The antibody in this study covered a surface where β-strands run beside helices, mixing charged side chains, hydrophobic patches and exposed backbone. That surface belonged to a RelE family toxin of a type II toxin-antitoxin system from Lentzea, possibly just one domain of it. All the structures were computed, and every change in binding reflects how a prediction model judged the interface, not a measurement.

The target sequence was: MTYRLSLTETATEEISRLPARDATVVLNFINEQLSRKPEVLGTSLTGALRGLLAIKHKQYTIIYDVDDSARVVNVLRVG

The starting antibody Fv was: VH: QVQLQQWGAGLLKPSETLSLTCGVYGESLSGKQWSWVRQPPGKRLEWIGEILRYGITNYHPSLKSRVTISLDMSKNQFSLNLTSVTAADTAVYFCARLKNGKYSGLDPWGQGTLVTVSS VL: DIQMTQSPSFVSASVGDRVTITCRASQGIKSYLAWYQQKPGKAPKLVIYAADKLQSGVPSRFSGSGSGTEFTLTISSLQPEDFATYYCQHSAYDISFGQGTKLEIK

Co-folded model of the target and the binder:
């Protein structure tokens, strides 16, 4: 079952500042890959960012969390 | 002060395609998620699906094979197409905005459009 | 699929009464829960989001609580304009609404 995607306002603003081609690439990656196996694809962060995951796609880093019981991926940052 | 207004044909025959449009006034479509919800007469609200900028969509599994939600950024509008309608698709259809990401709710809503499927 | 069950289905109450409506999810949904008010012939209106946060412009007599599987909407002192149907809605992976609770004047 695919995870539901949720993007924060910050992540949405960060994506909106990317060139349109890059924004499309990042959003397609989030929708097609990250939404299916979010805990496998990303690397768990530590310290102050504990509970979050990060993955690099192209030149961009996506920071997100996973609410596994609700099957929701929350994209927090894209940079 | 954000307002949603919706329009489209309200009377259909079985097998036709339902097509509704929602215009967004007071803000850009970008940065938000835009939803369609329906309510059969006397029944509960049913979520149909949502669309993000750049055409990323999520649809209710029971409708996924028949539904398409689209954005038109130049007109600041989004639309619903539901193919192969039957009497079971008779409902009031609403557009709505999903405000702010995690844990958010739908606000505001369009005024609603009654779609009746008859033979 | 996550099932949402509201109780009661109907409430008959008087102006000034305190009313509590419950929504139960068949599995944990953390705080992915919203409450809506709908009057006949009108679109739903968001009352509570994130399980317990009051939407802007909604009177403070409305409050929400709960997390996980059990959620409540409370109206502390009913006003004439509060008679409506109330729906909970989860926004976890398969978004769905409860069946509604109709609040009628006694």
């Amino acid at each position: 079952m695919t995870y539901r995607l949720s993007l924060t306002e910050t992540a949405t603003e960060e994506i909106s500042r990317l060139p349109a081609r890059d924004a499309t690439v990042v959003l397609n990656f989030i929708n097609e890959q990250l939404s299916r196996k979010p805990e496998v694809l990303g690397t768990s962060l530590t310290g102050a960012l504990r509970g979050l995951l990060a993955i690099k796609h192209k030149q961009y880093t996506i920071i997100y969390d996973v609410d596994d019981s609700a099957r929701v991926v929350n994209v927090l940052r894209v940079g | 002060q954000v307002q949603l207004q919706q329009w489209g044909a309200g009377l259909l025959k079985p097998s036709e395609t339902l097509s509704l449009t929602c215009g967004v006034y007071g803000e850009s479509l970008s940065g938000k998620q835009w939803s369609w919800v329906r309510q059969p007469p006397g029944k509960r609200l049913e979520w149909i699906g949502e669309i993000l900028r750049y055409g990323i969509t999520n649809y209710h599994p029971s409708l996924k094979s028949r539904v398409t939600i689209s954005l038109d950024m130049s007109k600041n509008q989004f639309s619903l197409n539901l193919t192969s309608v039957t009497a079971a698709d008779t409902a009031v259809y609403f557009c709505a905005r999903l405000k702010n990401g995690k844990y958010s709710g739908l606000d505001p809503w369009g005024q609603g459009t009654l779609v009746t499927v008859s033979s | 699929d996550i099932q949402m069950t509201q109780s009661p289905s109907f409430v008959s109450a008087s102006v000034g009464d305190r009313v509590t409506i419950t929504c139960r999810a068949s599995q944990g949904i953390k705080s992915y829960l919203a409450w809506y008010q709908q009057k006949p012939g009108k679109a739903p209106k968001l009352v509570i989001y994130a399980a317990d946060k009051l939407q802007s412009g909604v009177p403070s007599r409305f409050s929400g609580s709960g997390s996980g599987t059990e959620f409540t909407l409370t109206i502390s002192s009913l006003q004439p304009e509060d008679f409506a149907t109330y729906y909970c809605q989860h926004s976890a992976y398969d978004i769905s609404f409860g069946q509604g609770t109709k609040l009628e004047i006694k």

Residues marked HC or LC belong to the antibody's heavy or light chain, numbered sequentially along each, and the rest are the target's.

In the starting model, HC Glu50 formed a salt bridge with target Arg4, which also met LC Ser91 and LC Ile95. HC Tyr54 and HC Ile56 lay along a target helix at Ala23, Leu27 and Asn31. Target Asp67 paired with LC Lys30 and HC Lys102, while LC Tyr32, LC Ala92 and LC Tyr93 gathered around target Ala70.

The first mutant combined HC G101R and HC Y103F in CDR-H3, and predicted binding was reduced. HC Gly101 had grazed target Ser6, Leu7 and Thr8, and HC Tyr103 had just reached Asp67. The mutant could not be placed reliably on the target. Arginine may have crowded the strand, but the lost hydroxyl could also have mattered.

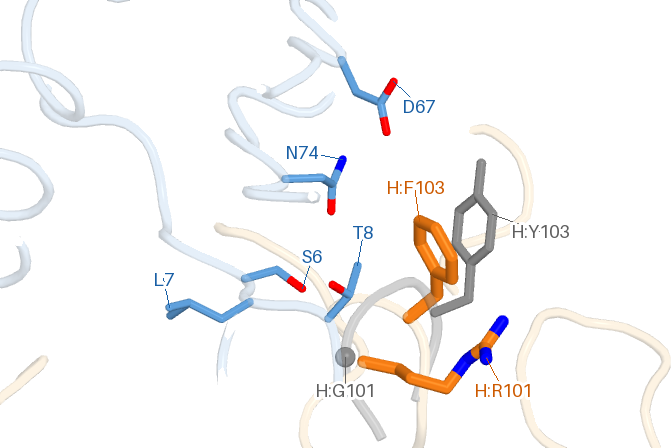
HC G101R and Y103F laid onto the earlier pose near target Ser6, Leu7, Thr8 and Asp67, with old side chains gray, new ones orange and target residues blue. Only one of the repeated predictions is pictured each time, with dashes for its possible hydrogen bonds; the text follows the consensus of the predictions, so the two can differ.

LC S91N with LC Y93L, both in CDR-L3, ranked lower than the starting design. The backbone of LC Ser91 had hydrogen-bonded to target Arg4, while LC Tyr93 had rested against Met1 and Arg71 and made a main-chain bond with Ala70. No dependable pose emerged, and the two effects could not be separated.

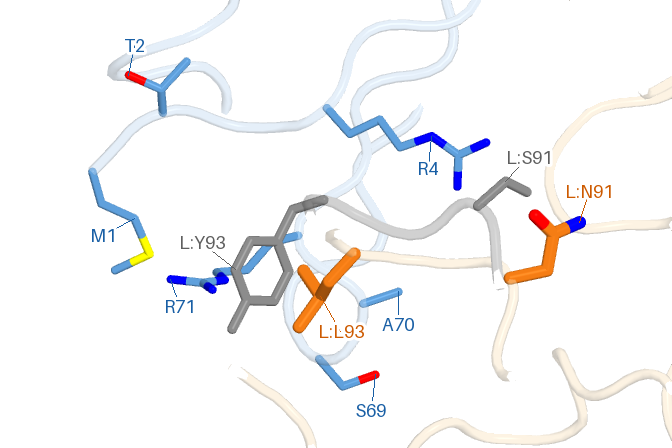
LC S91N and Y93L beside target Met1, Arg4, Ala70 and Arg71.

With HC G101N alone, predicted binding was essentially unchanged. Where glycine had made only glancing contact, the asparagine hydrogen-bonded to the backbone of target Leu7, and HC Lys32 gained a salt bridge with Glu9. But HC Tyr54 and HC Ile56 gave up packing on the target helix, so gains and losses may have cancelled. The substitution was not kept.

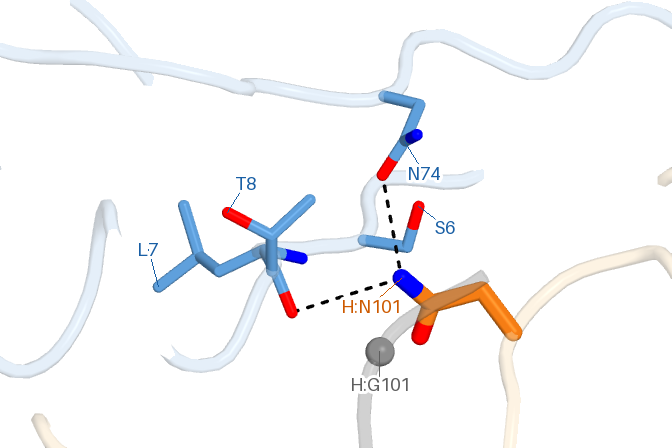
HC G101N beside target Ser6, Leu7 and Thr8.

LC Y93I was expected to reduce affinity. The tyrosine's contacts with target Met1, Ala70 and Arg71 gave way to an uncertain pose. Both aliphatic replacements had now appeared in lower-ranking mutants, suggesting that a flat ring suited the long methionine and arginine side chains better.

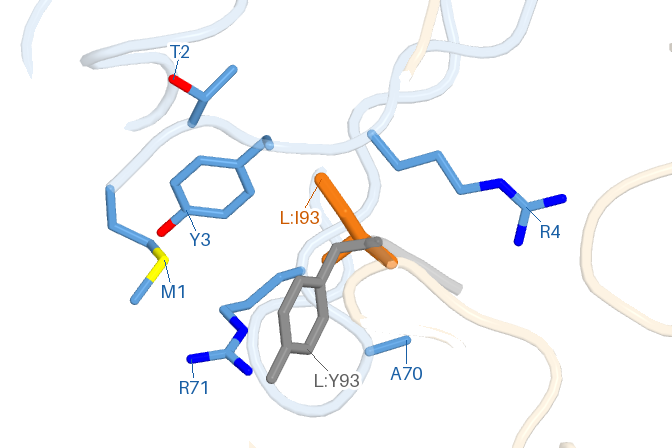
LC Y93I near target Met1, Ala70 and Arg71.

LC S91Q ranked about level with the starting design, which stayed in place. Glutamine kept the bond to target Arg4, as a backbone interaction can survive a change of side chain. The pose shifted, with HC Tyr54 trading target Ala23 for Thr12, to no clear advantage.

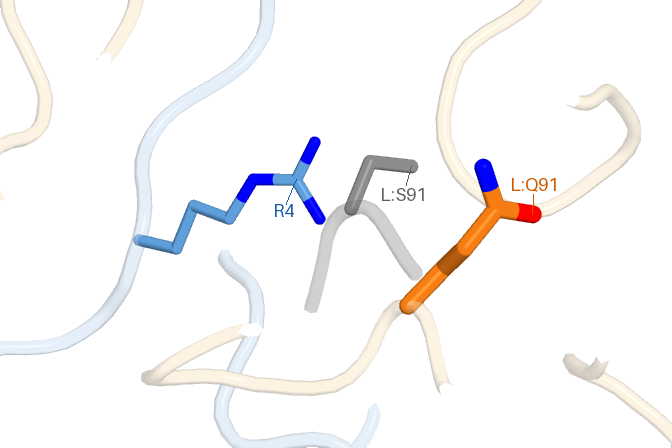
LC S91Q beside target Arg4.

Together, HC G31K and HC Q33F in CDR-H1 improved predicted binding. HC Lys31 only brushed target Thr12 and Ser16, little more than glycine had done. HC Phe33 packed against Leu7, which glutamine had scarcely reached. That hydrophobic contact was a plausible explanation, although neither substitution was tested alone. This mutant became the best design so far.

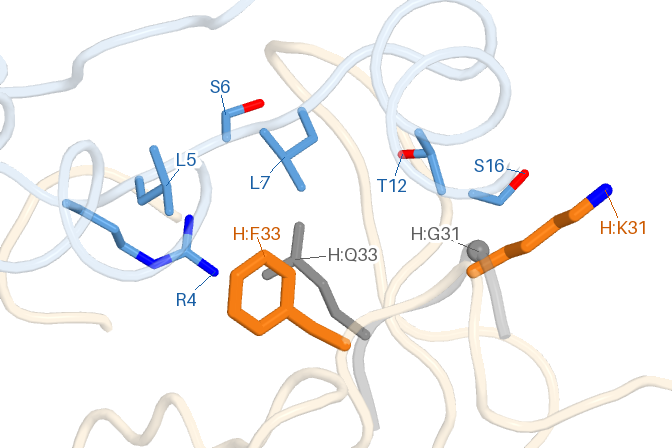
HC G31K and Q33F near target Leu7, Thr12 and Ser16.

On that background, HC G101A was predicted to destabilize the complex. HC Gly101 had by now formed backbone hydrogen bonds with target Ser6 and Leu7, and alanine kept only faint contact there. Its methyl group may have restricted the loop's shape without offering a polar group in return.

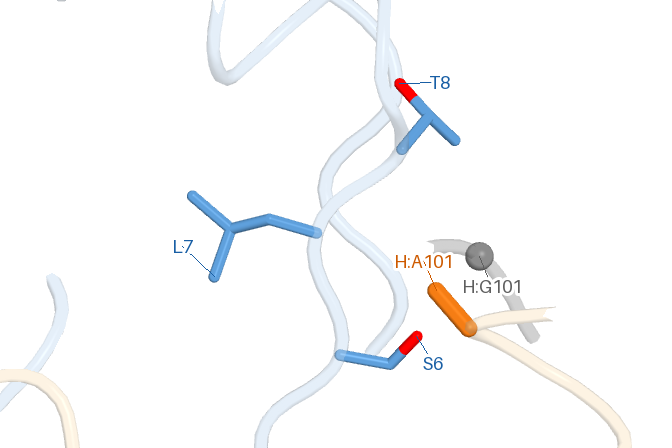
HC G101A beside target Ser6, Leu7 and Thr8.

LC Y32Q, in CDR-L1, sharply reduced predicted binding. The tyrosine had done two jobs, hydrogen-bonding to target Asp67 and packing against Asp67, Ala70 and Val72. Glutamine can donate a hydrogen bond but lacks the ring's broad face, and the model found no convincing pose.

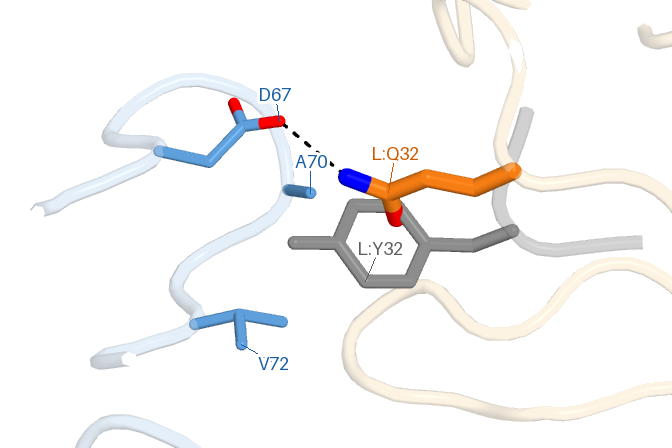
LC Y32Q facing target Asp67, Ala70 and Val72.

HC L98W ranked far below the best design so far. The leucine, at the base of CDR-H3, had lain just within reach of target Arg4. The mutant's placement was uncertain, perhaps because a bulky indole crowded the arginine or disturbed the loop.

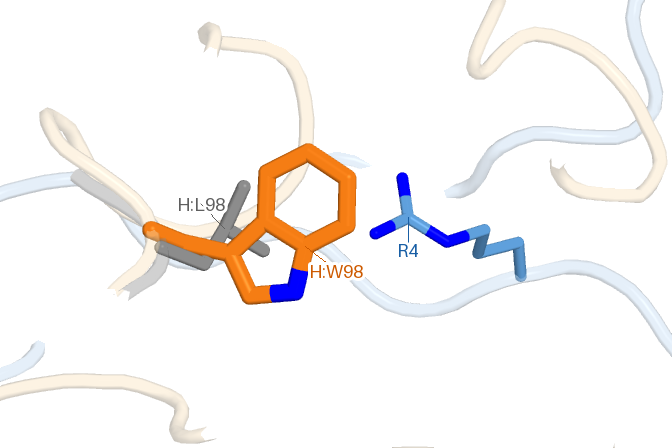
HC L98W laid onto the earlier pose beside target Arg4.

For LC Y32N, the prediction was reduced affinity. Asparagine lost the tyrosine's hydrogen bond and packing and only skimmed target Ala70. HC Tyr103 picked up a hydrogen bond to Asp67, apparently too little to compensate, and HC Lys102 lost its backbone bond to Ser6.

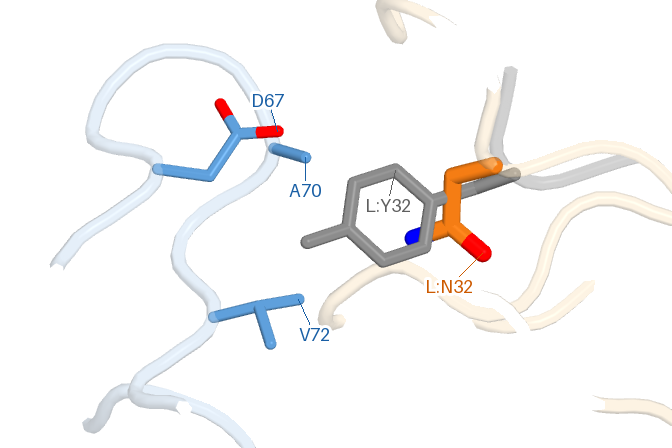
LC Y32N facing target Asp67, Ala70 and Val72.

LC Y32S also ranked lower. Serine retained a hydroxyl but was too short to do more than graze target Ala70, and a new bond from HC Asn100 to Thr12 did not make up the difference. All three polar replacements pointed to a need for tyrosine's ring and reach, though the contacts did not explain why glutamine fared worst.

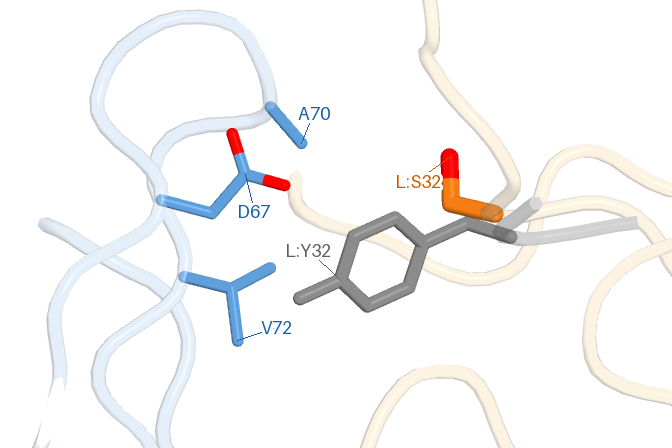
LC Y32S facing target Asp67, Ala70 and Val72.

HC G101N, now alongside HC Lys31 and HC Phe33, was expected to enhance affinity. Like glycine, the asparagine used its backbone to bond to target Ser6. It also reached Arg4, and its side chain bonded to the backbone of Leu7. HC Lys32 gained a salt bridge with Glu9, although some helix packing was again lost. A substitution that had been neutral earlier thus appeared to depend on its CDR-H1 neighbours, and it joined the best design so far.

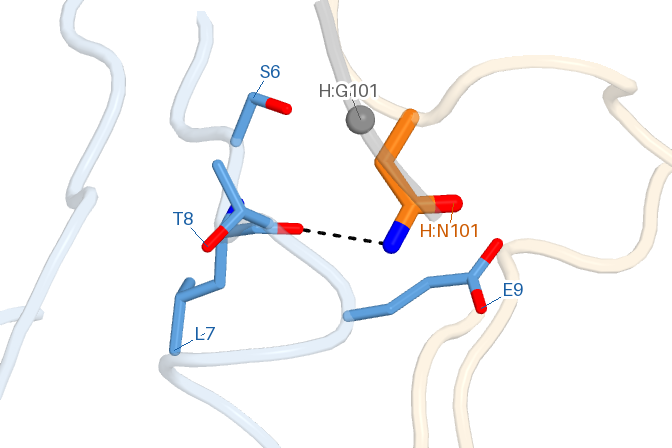
HC G101N beside target Ser6, Leu7, Thr8 and Glu9.

HC E50W, in CDR-H2, was predicted to destabilize the complex severely. It removed the salt bridge with target Arg4 and left no trustworthy pose. Tryptophan can stack on arginine, but here the lost charge, the added bulk or both seemed to outweigh that possibility.

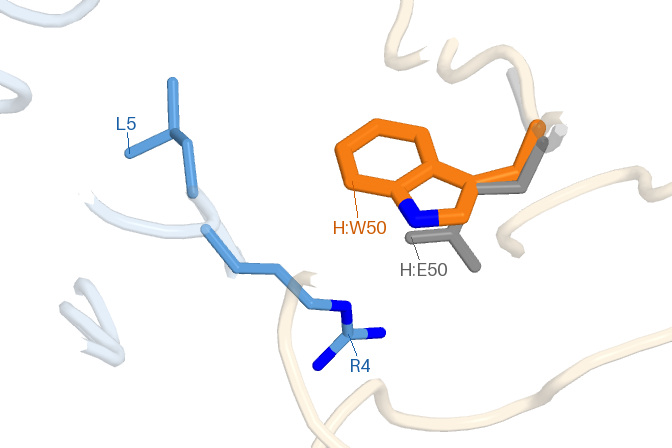
HC E50W laid onto the earlier pose near target Arg4 and Leu5.

Predicted binding fell with HC R53P. The arginine had hardly touched target Ser16, whereas proline packed against Thr12. Nearby contacts were reshuffled, with HC Phe33 gaining target Leu7 and HC Leu52 losing it. These exchanges did not clearly explain the decline, though proline may have constrained CDR-H2 unfavorably.

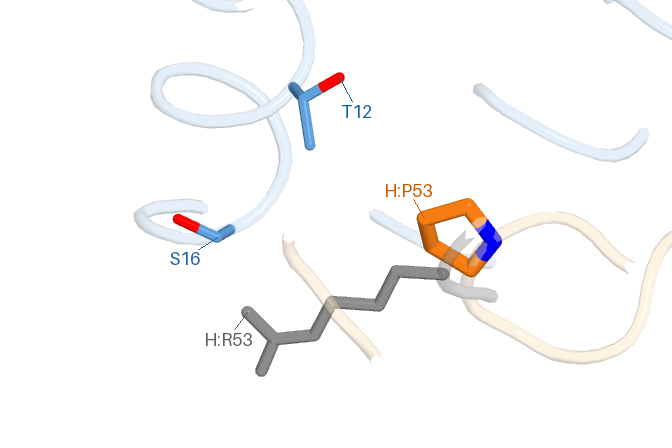
HC R53P near target Thr12 and Ser16.

The mutant pairing HC F33L with HC N58W ranked much lower. HC Phe33 had packed against target Ser6, and HC Asn58 had hydrogen-bonded to the backbone of Leu5. No reliable pose was found. Either losing the ring or replacing a small amide with an indole could have been responsible.

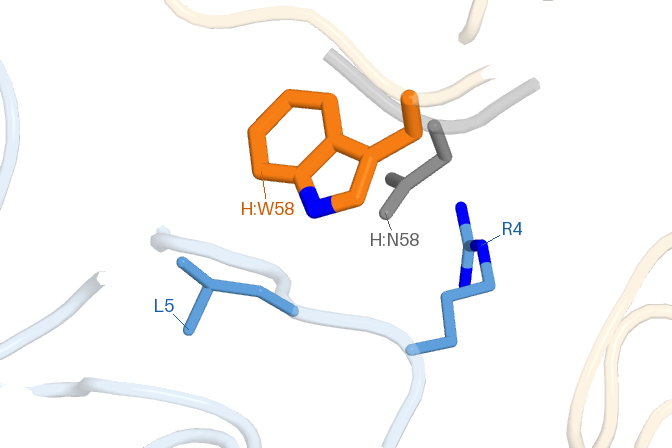
HC N58W laid onto the earlier pose near target Arg4 and Leu5.

HC N101T was expected to reduce affinity. The asparagine's bonds to target Arg4, Ser6 and Leu7 dwindled to light contact with the latter two. Glycine and asparagine adopt unusual backbone angles more readily than alanine or threonine, which may explain the pattern at this position, with asparagine adding a useful amide.

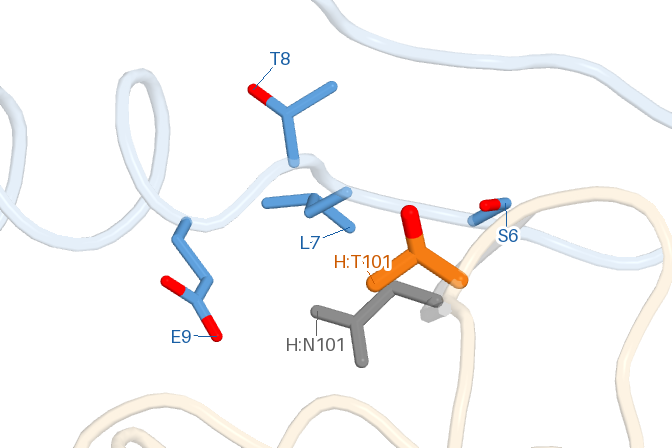
HC N101T beside target Ser6, Leu7, Thr8 and Glu9.

With HC K31L, predicted binding was greatly improved. The lysine had lain against target Glu9 and Glu13 and formed a salt bridge with the latter. Leucine instead packed against Thr12 and Ile15, and the pose shifted so that HC Tyr54 gained Ala20, Ala23 and Thr24. The salt bridge from HC Lys32 to Glu9 also disappeared. Hydrophobic packing on the helices seemed to be worth more than these ion pairs, which compete with water. This became the best design so far.

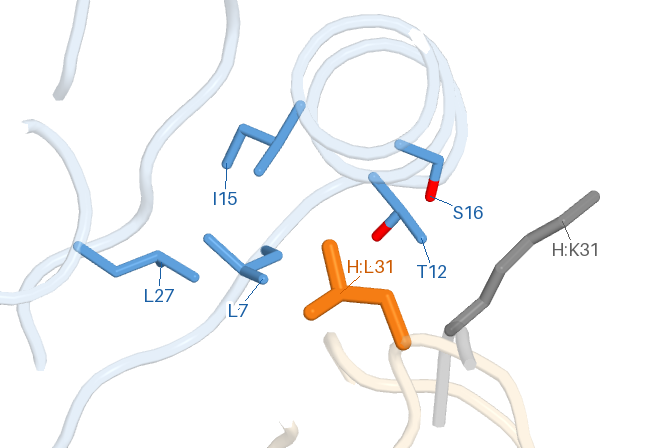
HC K31L near target Leu7, Thr12, Ile15 and Ser16, with the old binder laid onto the new pose.

LC A92G caused a large drop in predicted binding. The alanine had packed against target Ala70, and glycine exchanged that contact for a backbone bond to Arg4. HC Lys102 also lost its backbone bonds to Ser6 and Leu7. Removing one methyl group may have loosened CDR-L3 and unsettled the wider interface.

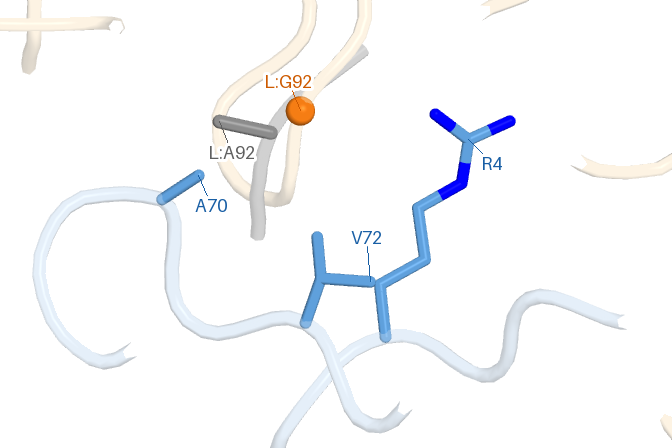
LC A92G near target Arg4, Ala70 and Val72.

The best design overall carried HC G31L, HC Q33F and HC G101N, with the light chain unchanged. It ranked far above the start, and its interface was predicted with confidence.

Its sequence was: VH: QVQLQQWGAGLLKPSETLSLTCGVYGESLSLKFWSWVRQPPGKRLEWIGEILRYGITNYHPSLKSRVTISLDMSKNQFSLNLTSVTAADTAVYFCARLKNNKYSGLDPWGQGTLVTVSS VL: DIQMTQSPSFVSASVGDRVTITCRASQGIKSYLAWYQQKPGKAPKLVIYAADKLQSGVPSRFSGSGSGTEFTLTISSLQPEDFATYYCQHSAYDISFGQGTKLEIK

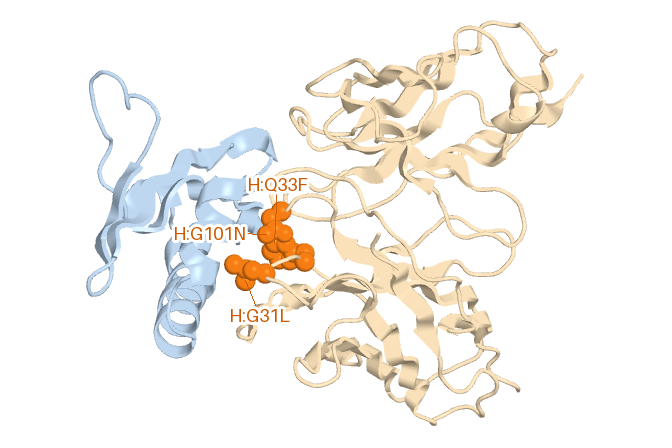
The whole final complex, with the target pale blue, the binder pale orange and side chains that differ from the start as orange spheres.

On the target's helices, the predictions favored hydrophobic contact, with leucine at HC 31 against Thr12 and Ile15. HC Tyr54 and HC Ile56 covered the stretch from Ala20 to Asn31. Along the strand at target Ser6 and Leu7, they favored backbone hydrogen bonding from HC Asn101 and HC Lys102, with that asparagine also bonding to Thr12. Phenylalanine at HC 33 belonged to the favored combination, though its own contribution was never isolated.

At target Arg4, the predictions favored the acidic HC Glu50. Around Asp67, Ala70, Arg71 and Val72, they favored tyrosines at LC 32 and LC 93 and the small methyl of LC Ala92, with LC Lys30 supplying a complementary charge. They argued against tryptophan near Arg4, smaller replacements for those tyrosines, glycine at LC 92, proline at HC 53, and alanine or threonine at HC 101.